The target is a bacterial FAS1 domain-containing protein, and the sequence used here may be just one domain of it. The binder is a nanobody of 122 residues, with three binding loops called CDR1, CDR2 and CDR3.

Target sequence: MRKLLAPLAIVGLLVSCGGDDSDVTPSTEAASTEETTTEAPAEEATDIVAIASGNEDFSTLVAAVAAAGLVETLQGEGPFTVFAPTNEAFAALPAGLVDKLLLPENKDLLVKILTYHVVSGTVLAADVTAGDVPTVEGQNITITTDMGVKVNGATVTATDIIASNGVIHVIDAVILPPDVDPSAL

Starting nanobody: QVQLVESGGGSAQPGGSLRLSCAVSGSTSKPDFMGWFRQAPGKQRELVARIHVPFGVPNYADSVKGRFTISRDNGWNTVYLQSNSLKPEDSAVYYCNVMYRPPGSFDTYDYWGQGTQVTVSS

Co-folded model of the target and the binder:
């Protein structure tokens, strides 16, 4: 009995469908009403800058990006691959160096260092290959993959943080362009 | 299908100036870099200057910093090299270059112009 009715419940497919079949749903979606309006969550910005700003481990990086005037650029269409050093990575630089780089007189150097961490395109960890890669700054970084993924010797510690305009890979050291001498600051 | 045509090469005296131009046609997308390389007889081709197109950031070889200025039009159809304070060692064939990066890869591919001769007499 129970099972035989089940097939008729498939009929329910047919009969109860009537309910949702009130084909007379005219264009009335007027109802649509509602409200619709609500929402637009400022969708949260999910770009590279927004993601970095939402993570305390990147607070020094975010401050540096802001001081370099690169926020709007990094919120652009991209796509970008960013090798993002953590606060601990910045702390491993010589004492006082970050404070000097944040001075307005060093803005061009800060831009140079930060753009050395950016590569055009979206490259996921699975697609990374060893070799030299030109950065936005213009000089190459060297990627190796034989003992984990490294960029100029800095270890990639987390990968594939997806943003709307690219991807972030976390590194454990700040990488410097080869023509930058930190001792000269 | 991307084609690059250089112009503006020629002869100059030491301390003189030349402005190189490169017209880019056949491109349907924004390149990653646009720039200039040069090759003197018996030497390897070397970067002179290039611009990262999305960021607008230029990069210069040390040998030309402060003397050469790279620029482009508002789009990416033309790139220029303003070459001031020319020296005999700037004599070379100058090549326009655009570089593209396919999505999802660190690979790149380049297009090159035919080159234009710059000669700075001693």

The site spans helices, strands and loops of the target. It includes nonpolar residues such as Leu74, Phe80, Val119 and Val133, the polar Ser120 and Thr122, and a stretch from Pro134 to Gly138. Residues are numbered sequentially along each chain, not by an antibody scheme. All structures and binding outcomes here are computed predictions, and none comes from an assay. Each variant is built on the best design so far and compared with it.

What happens when the starting nanobody takes F33W in CDR1 and R50D in CDR2?

The variant is predicted to bind worse, and both mutations are dropped. The binder's Phe33 rests against the target's Gly138, while its Arg50 hydrogen-bonds to that glycine's backbone. Tryptophan needs more room, and aspartate cannot donate a hydrogen bond as arginine does. Either could matter, but the variant has no reliable modelled position on the target to show which.

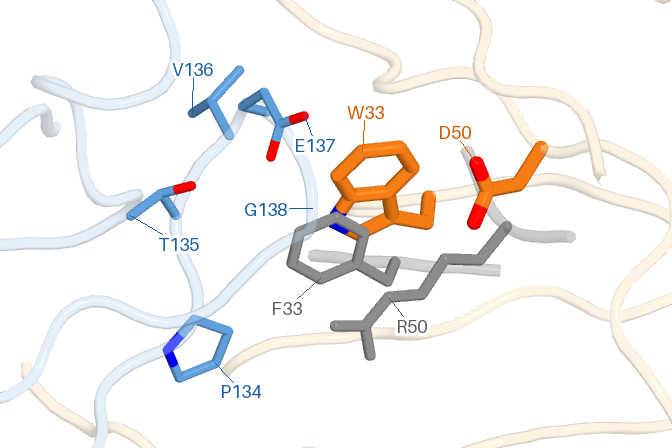
F33W and R50D near the target's Pro134 to Gly138, with old side chains in gray, new ones in orange and target residues in blue. Here and below, any dashes link polar atoms that lie close in one sampled model; a bond that most other predictions lack is treated as absent in the text.

How does F33N fare together with P54G in CDR2?

It comes out behind in the prediction, so the starting design stays. Asparagine removes the binder's aromatic ring from the target's Gly138. Glycine probably loosens CDR2, where Pro54 only grazes the target's Phe80. The model cannot place this variant with confidence, and the two effects cannot be separated.

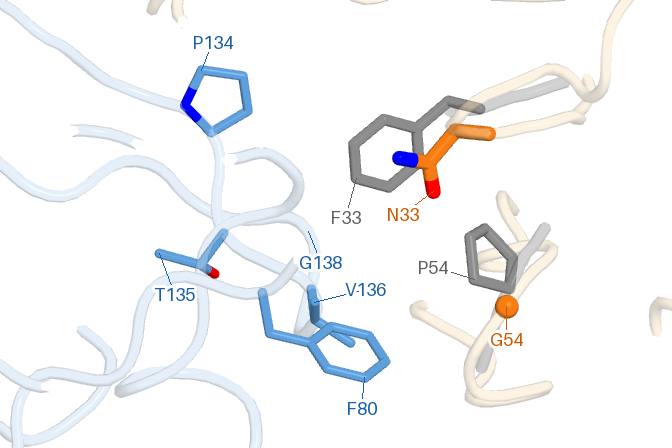
F33N and P54G with the target's Phe80, Pro134, Val136 and Gly138.

What does G104S do in CDR3?

This variant is predicted to bind better and becomes the best design so far. The binder's Gly104 made a backbone-to-backbone hydrogen bond with the target's Thr122. Ser104 only brushes Thr122, Val123 and Asp127, and the bond passes to the binder's neighbouring Pro103. Since serine itself touches so little, the gain may come from how the loop sits.

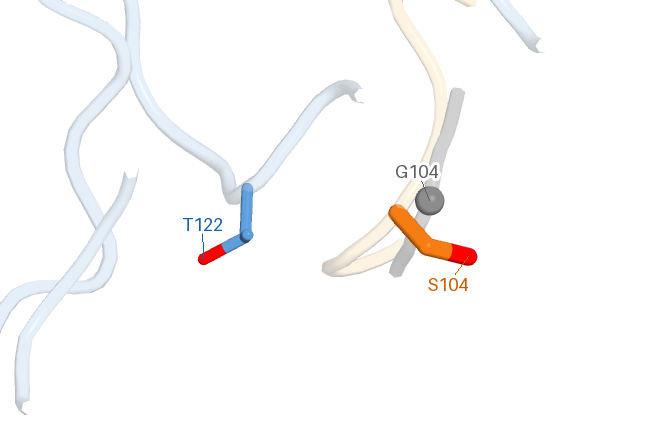
G104S beside the target's Thr122.

What about N59T in CDR2 with F106Y in CDR3?

The pair falls far behind in the prediction and is discarded. The binder's Asn59 lies against the target's Gly138, and its Phe106 nestles among the target's Phe83, Val119, Val123, Val128, Val133 and Ile143. Tyrosine's hydroxyl may fit poorly in that oily pocket, but the branched threonine could also be responsible. No dependable bound structure emerges to decide between them.

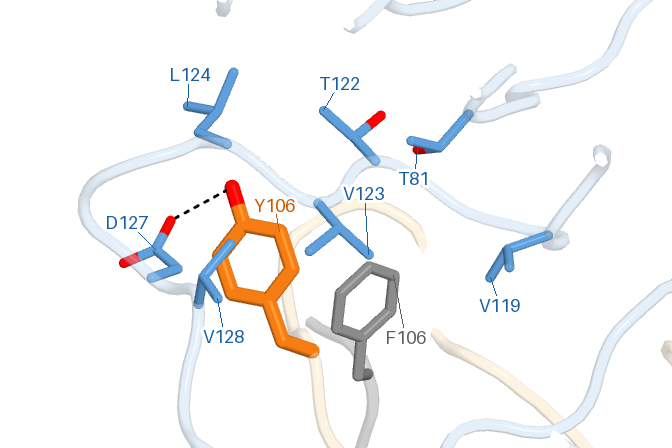
F106Y with the target's Val119, Val123, Asp127 and Val128.

How does the design respond to D32N in CDR1?

It is predicted to bind far worse, and Asp32 stays. This binder residue hydrogen-bonds to the target's Ser120. Asparagine is about the same size and can also form hydrogen bonds, though it lacks the charge. The model loses any clear placement of the binder, a larger effect than this contact readily explains.

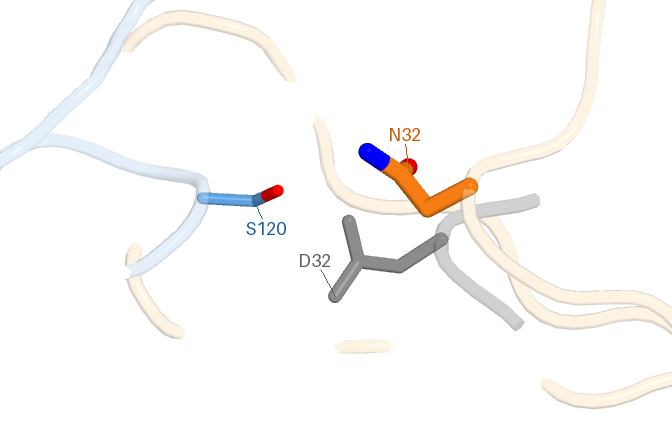
D32N beside the target's Ser120.

What follows from P58K in CDR2?

The variant comes out far behind in the prediction and is set aside. The binder's Pro58 has no lasting contact with the target, and the lysine version yields no trustworthy complex. Replacing proline frees the backbone and lysine adds a positive charge, but the contacts do not explain the result.

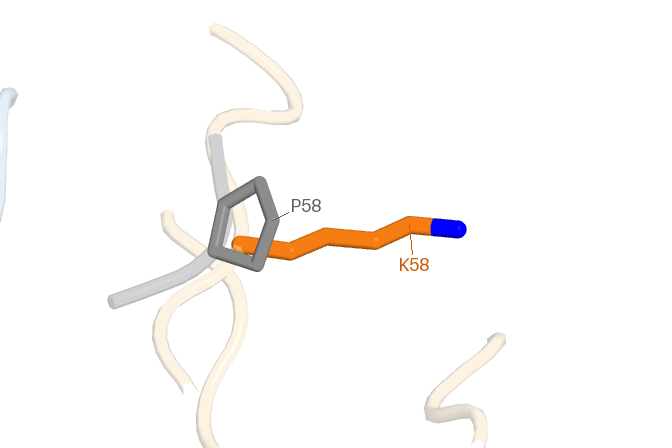
P58K, with no target residue near enough to be drawn.

What if F55Q in CDR2 is combined with F106T?

The combination is predicted to bind far worse, so both phenylalanines remain. The binder's Phe55 fills a pocket lined by the target's Thr73, Leu74, Phe80, Thr115, Val118 and Val136, while Phe106 occupies the valine-rich one. Trading both rings for polar side chains probably gives up much buried nonpolar surface. The variant's position is uncertain, and neither mutation can be blamed alone.

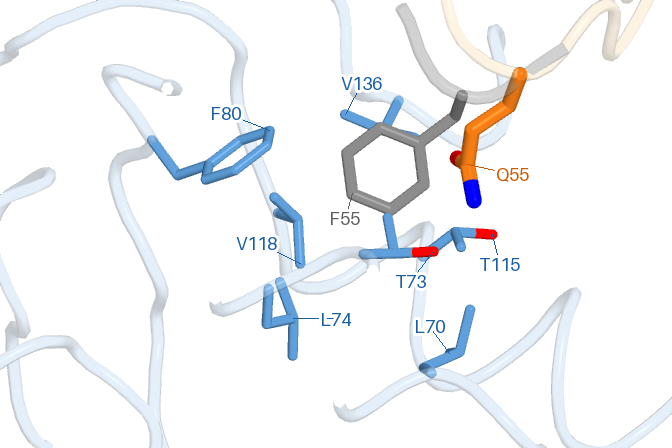
F55Q among the target's Leu70, Thr73, Leu74, Phe80, Thr115, Val118 and Val136.

How do H52W in CDR2 and F106S fare?

They land far behind in the prediction and are not kept. The binder's His52 both hydrogen-bonds to the target's Ser120 and leans on Val136, a fit that bulky tryptophan may be unable to copy. Serine at binder position 106 would leave much of that pocket empty. Without a credible modelled complex, both explanations remain inferences.

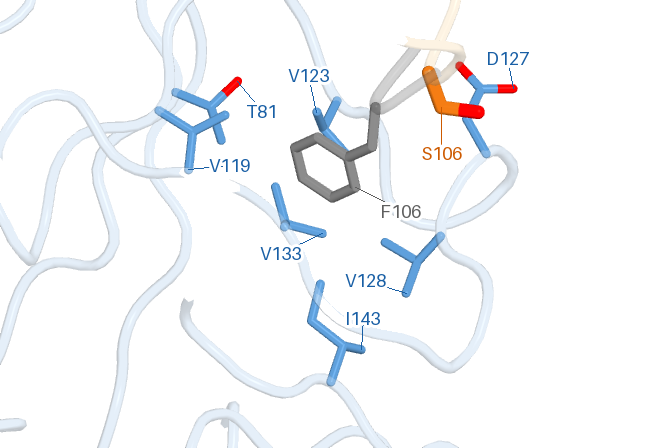
F106S with the target's Val119, Val123, Val128, Val133 and Ile143.

What is the effect of F55P?

This single mutation is predicted to bind far worse, and it is rejected. Proline is nonpolar, but it cannot reach as far as the binder's Phe55 does toward the target's Leu74, Phe80 and Val118, and it also constrains the backbone. The model finds no convincing way to seat the variant, which suggests that the pocket needs a larger side chain.

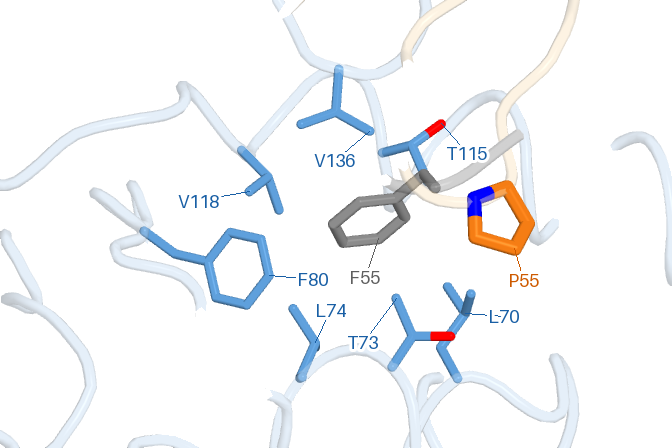
F55P among the target's Thr73, Leu74, Phe80, Val118 and Val136.

What do P103N and S104Y do together in CDR3?

The variant comes out about level in the prediction, so the best design so far is unchanged. The binder's Asn103 keeps the backbone hydrogen bond that Pro103 made with the target's Thr122. Tyr104, like serine, merely skims Thr122, Val123 and Asp127. A backbone bond needs no particular side chain, which may explain the tolerance.

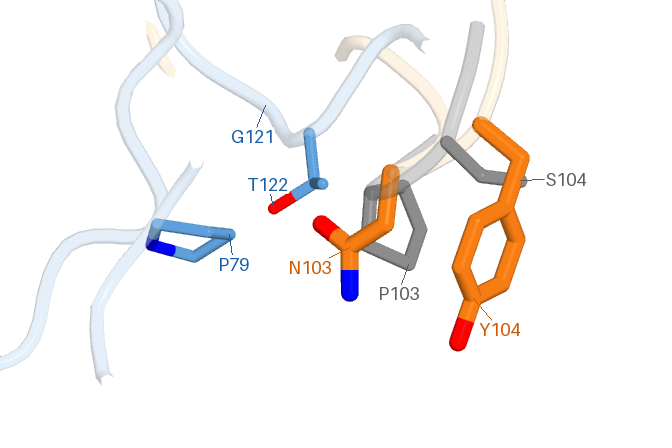
P103N and S104Y near the target's Pro79, Gly121 and Thr122.

What comes of R101S in CDR3?

It comes out ahead in the prediction and is carried forward. The binder's Arg101 lay against the target's Ser120 and hydrogen-bonded to the backbone of Pro134, whereas Ser101 hardly reaches Ser120. Elsewhere, the binder's Phe55 gains contact with the target's Leu70. Removing a long, flexible side chain may let the nanobody settle in a way that outweighs the lost bond.

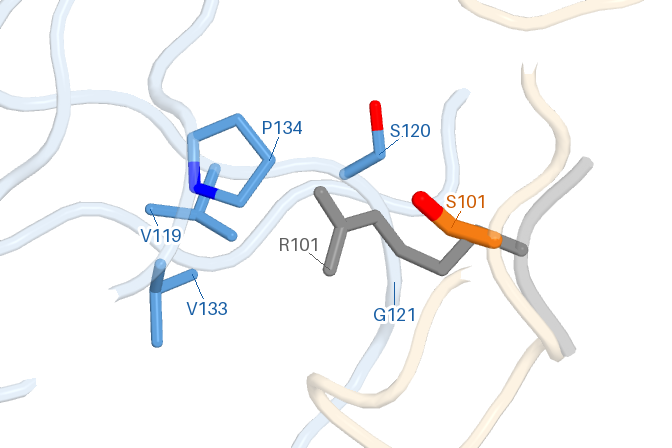
R101S with the target's Val119, Ser120, Val133 and Pro134.

How does H52N fare alongside M99Q in CDR3?

The pair is predicted to bind far worse and is dropped. Asparagine is polar, but it lacks the ring with which the binder's His52 reaches the target's Ser120 and covers Val136. The binder's Met99 only just meets the target's Pro134. That makes histidine the likelier loss, although the mutations are not isolated and the variant cannot be placed reliably.

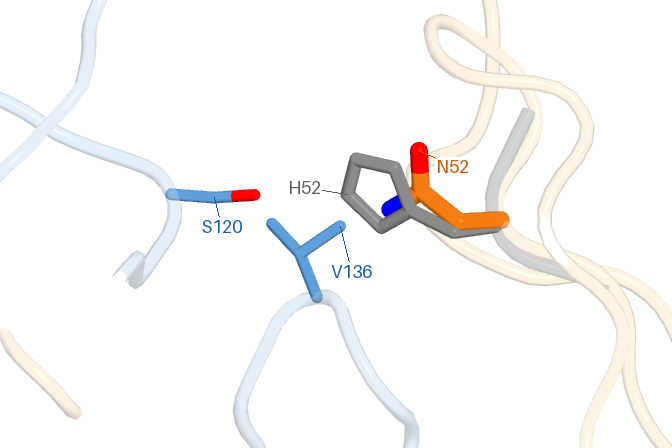
H52N near the target's Ser120 and Val136, with the variant laid onto the earlier design's pose.

What happens with P54D and S104K?

The variant is predicted to bind better, and both mutations join the best design so far. The binder's Pro54 was just touching the target's Thr73, while Asp54 now sits against Phe80. Lys104 stays at the fringe of the target's Thr122, Val123 and Asp127. Its charge could complement Asp127, but no salt bridge appears. The hydrogen bonds from the binder's Asp32 to Ser120 and from Pro103 to Thr122 both disappear, so the contacts give no clear account of the gain.

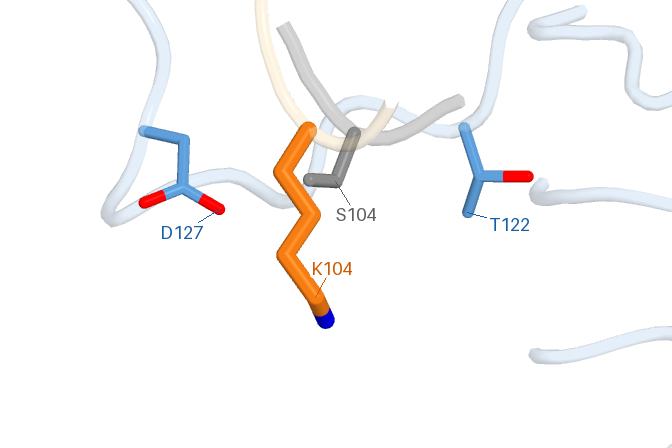
S104K near the target's Thr122 and Asp127, with the old binder laid onto the new pose.

What does F106N do when paired with D110N, also in CDR3?

The variant is predicted to bind about as well, and it is not adopted. The binder's Phe106 contacts the target's Thr81, Val119, Val123, Val128, Val133 and Ile143. Asn106 keeps only Val123 and Val133 of these, but hydrogen-bonds to both the backbone and side chain of the target's Thr129. Binder position 110 stays clear of the target either way. The new bonds may offset the lost packing, so a ring at 106 appears not to be essential.

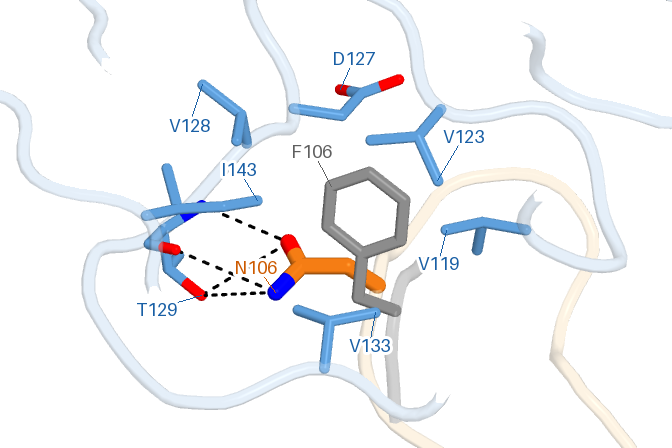
F106N with the target's Val123, Val128, Thr129 and Val133.

What if D32N and P58K are now made together?

The variant comes out far ahead in the prediction and becomes the best design so far, although each mutation alone fell far behind on an earlier design. The binder's Asn32 rests on the target's Ser120 just as Asp32 did, and Lys58 gives up proline's faint touch on the target's Glu137. Elsewhere in the binder, Lys30 gains a hydrogen bond to the backbone of the target's Gly78, Val57 settles against Glu137, and Asn59 loses its packing against Gly138.

The benefit therefore seems indirect. Asp32 had already lost its hydrogen bond, which may have made it easier to replace. Whether the reversal comes from the pairing or from the intervening mutations is unresolved.

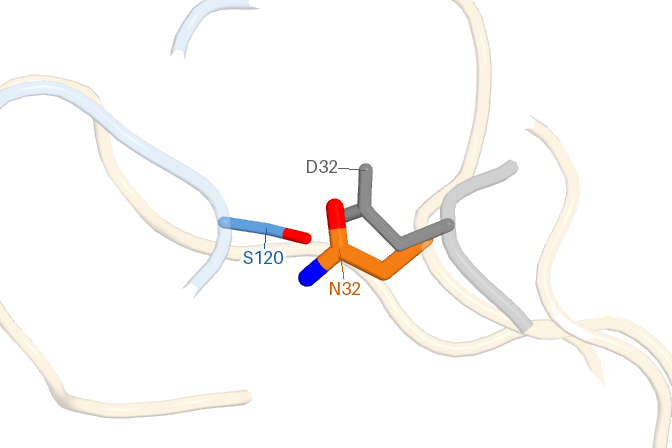
D32N next to the target's Ser120.

What is the effect of F55V?

It is predicted to bind far worse, so Phe55 stays. The binder's Val55 still touches the target's Thr73, Phe80 and Val136, but no longer reaches Leu70, Leu74, Thr115 or Val118. The binder's Asn32 also loses contact with Ser120. As with proline, being nonpolar seems insufficient without the size to fill the pocket.

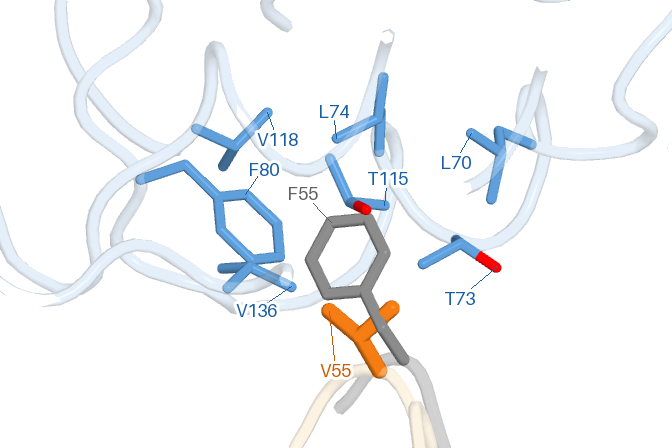
F55V among the target's Leu70, Thr73, Leu74, Phe80, Thr115, Val118 and Val136.

The best design overall carries D32N, P54D, P58K, R101S and G104K, the last reached by way of serine. It is predicted to bind far better than the starting nanobody, and its interface is modelled with confidence.

Final nanobody: QVQLVESGGGSAQPGGSLRLSCAVSGSTSKPNFMGWFRQAPGKQRELVARIHVDFGVKNYADSVKGRFTISRDNGWNTVYLQSNSLKPEDSAVYYCNVMYSPPKSFDTYDYWGQGTQVTVSS

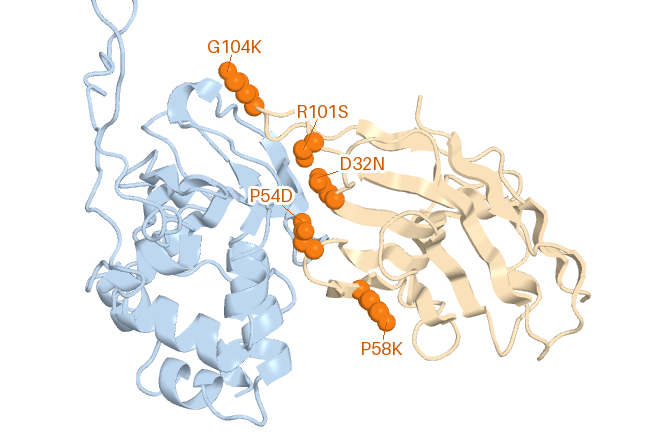
The whole final complex, with the target in pale blue, the binder in pale orange and side chains that differ from the start as orange spheres.

What does this target want from a binder?

Above all, the predictions favor a large nonpolar side chain at binder position 55, where phenylalanine fills the pocket around the target's Leu74, Phe80 and Val118. Phenylalanine also suits position 106, among the target's valines and Ile143, though an asparagine bonding to Thr129 holds level when paired with D110N.

Around these pockets, the favored design keeps the binder's His52 against the target's Ser120 and Val136, Phe33 on Val136, and Val57 on Thr115 and Glu137. The binder's Lys30, Arg50 and Asn59 donate hydrogen bonds to the target's backbone at Gly78, Gly138 and Glu137, respectively. The predictions prefer a small serine to arginine at binder position 101 and allow varied side chains at 103 and 104. They favor Asp54 with Lys104, and Asn32 with Lys58, as pairs in the designs where they were made.

The clearest thing to avoid is shrinking Phe55. Replacing the binder's Phe33, Arg50, His52 or Asn59 also looks risky, though each was changed only alongside another mutation. Hydrogen bonds alone are a poor guide here, since some predicted gains come with their loss.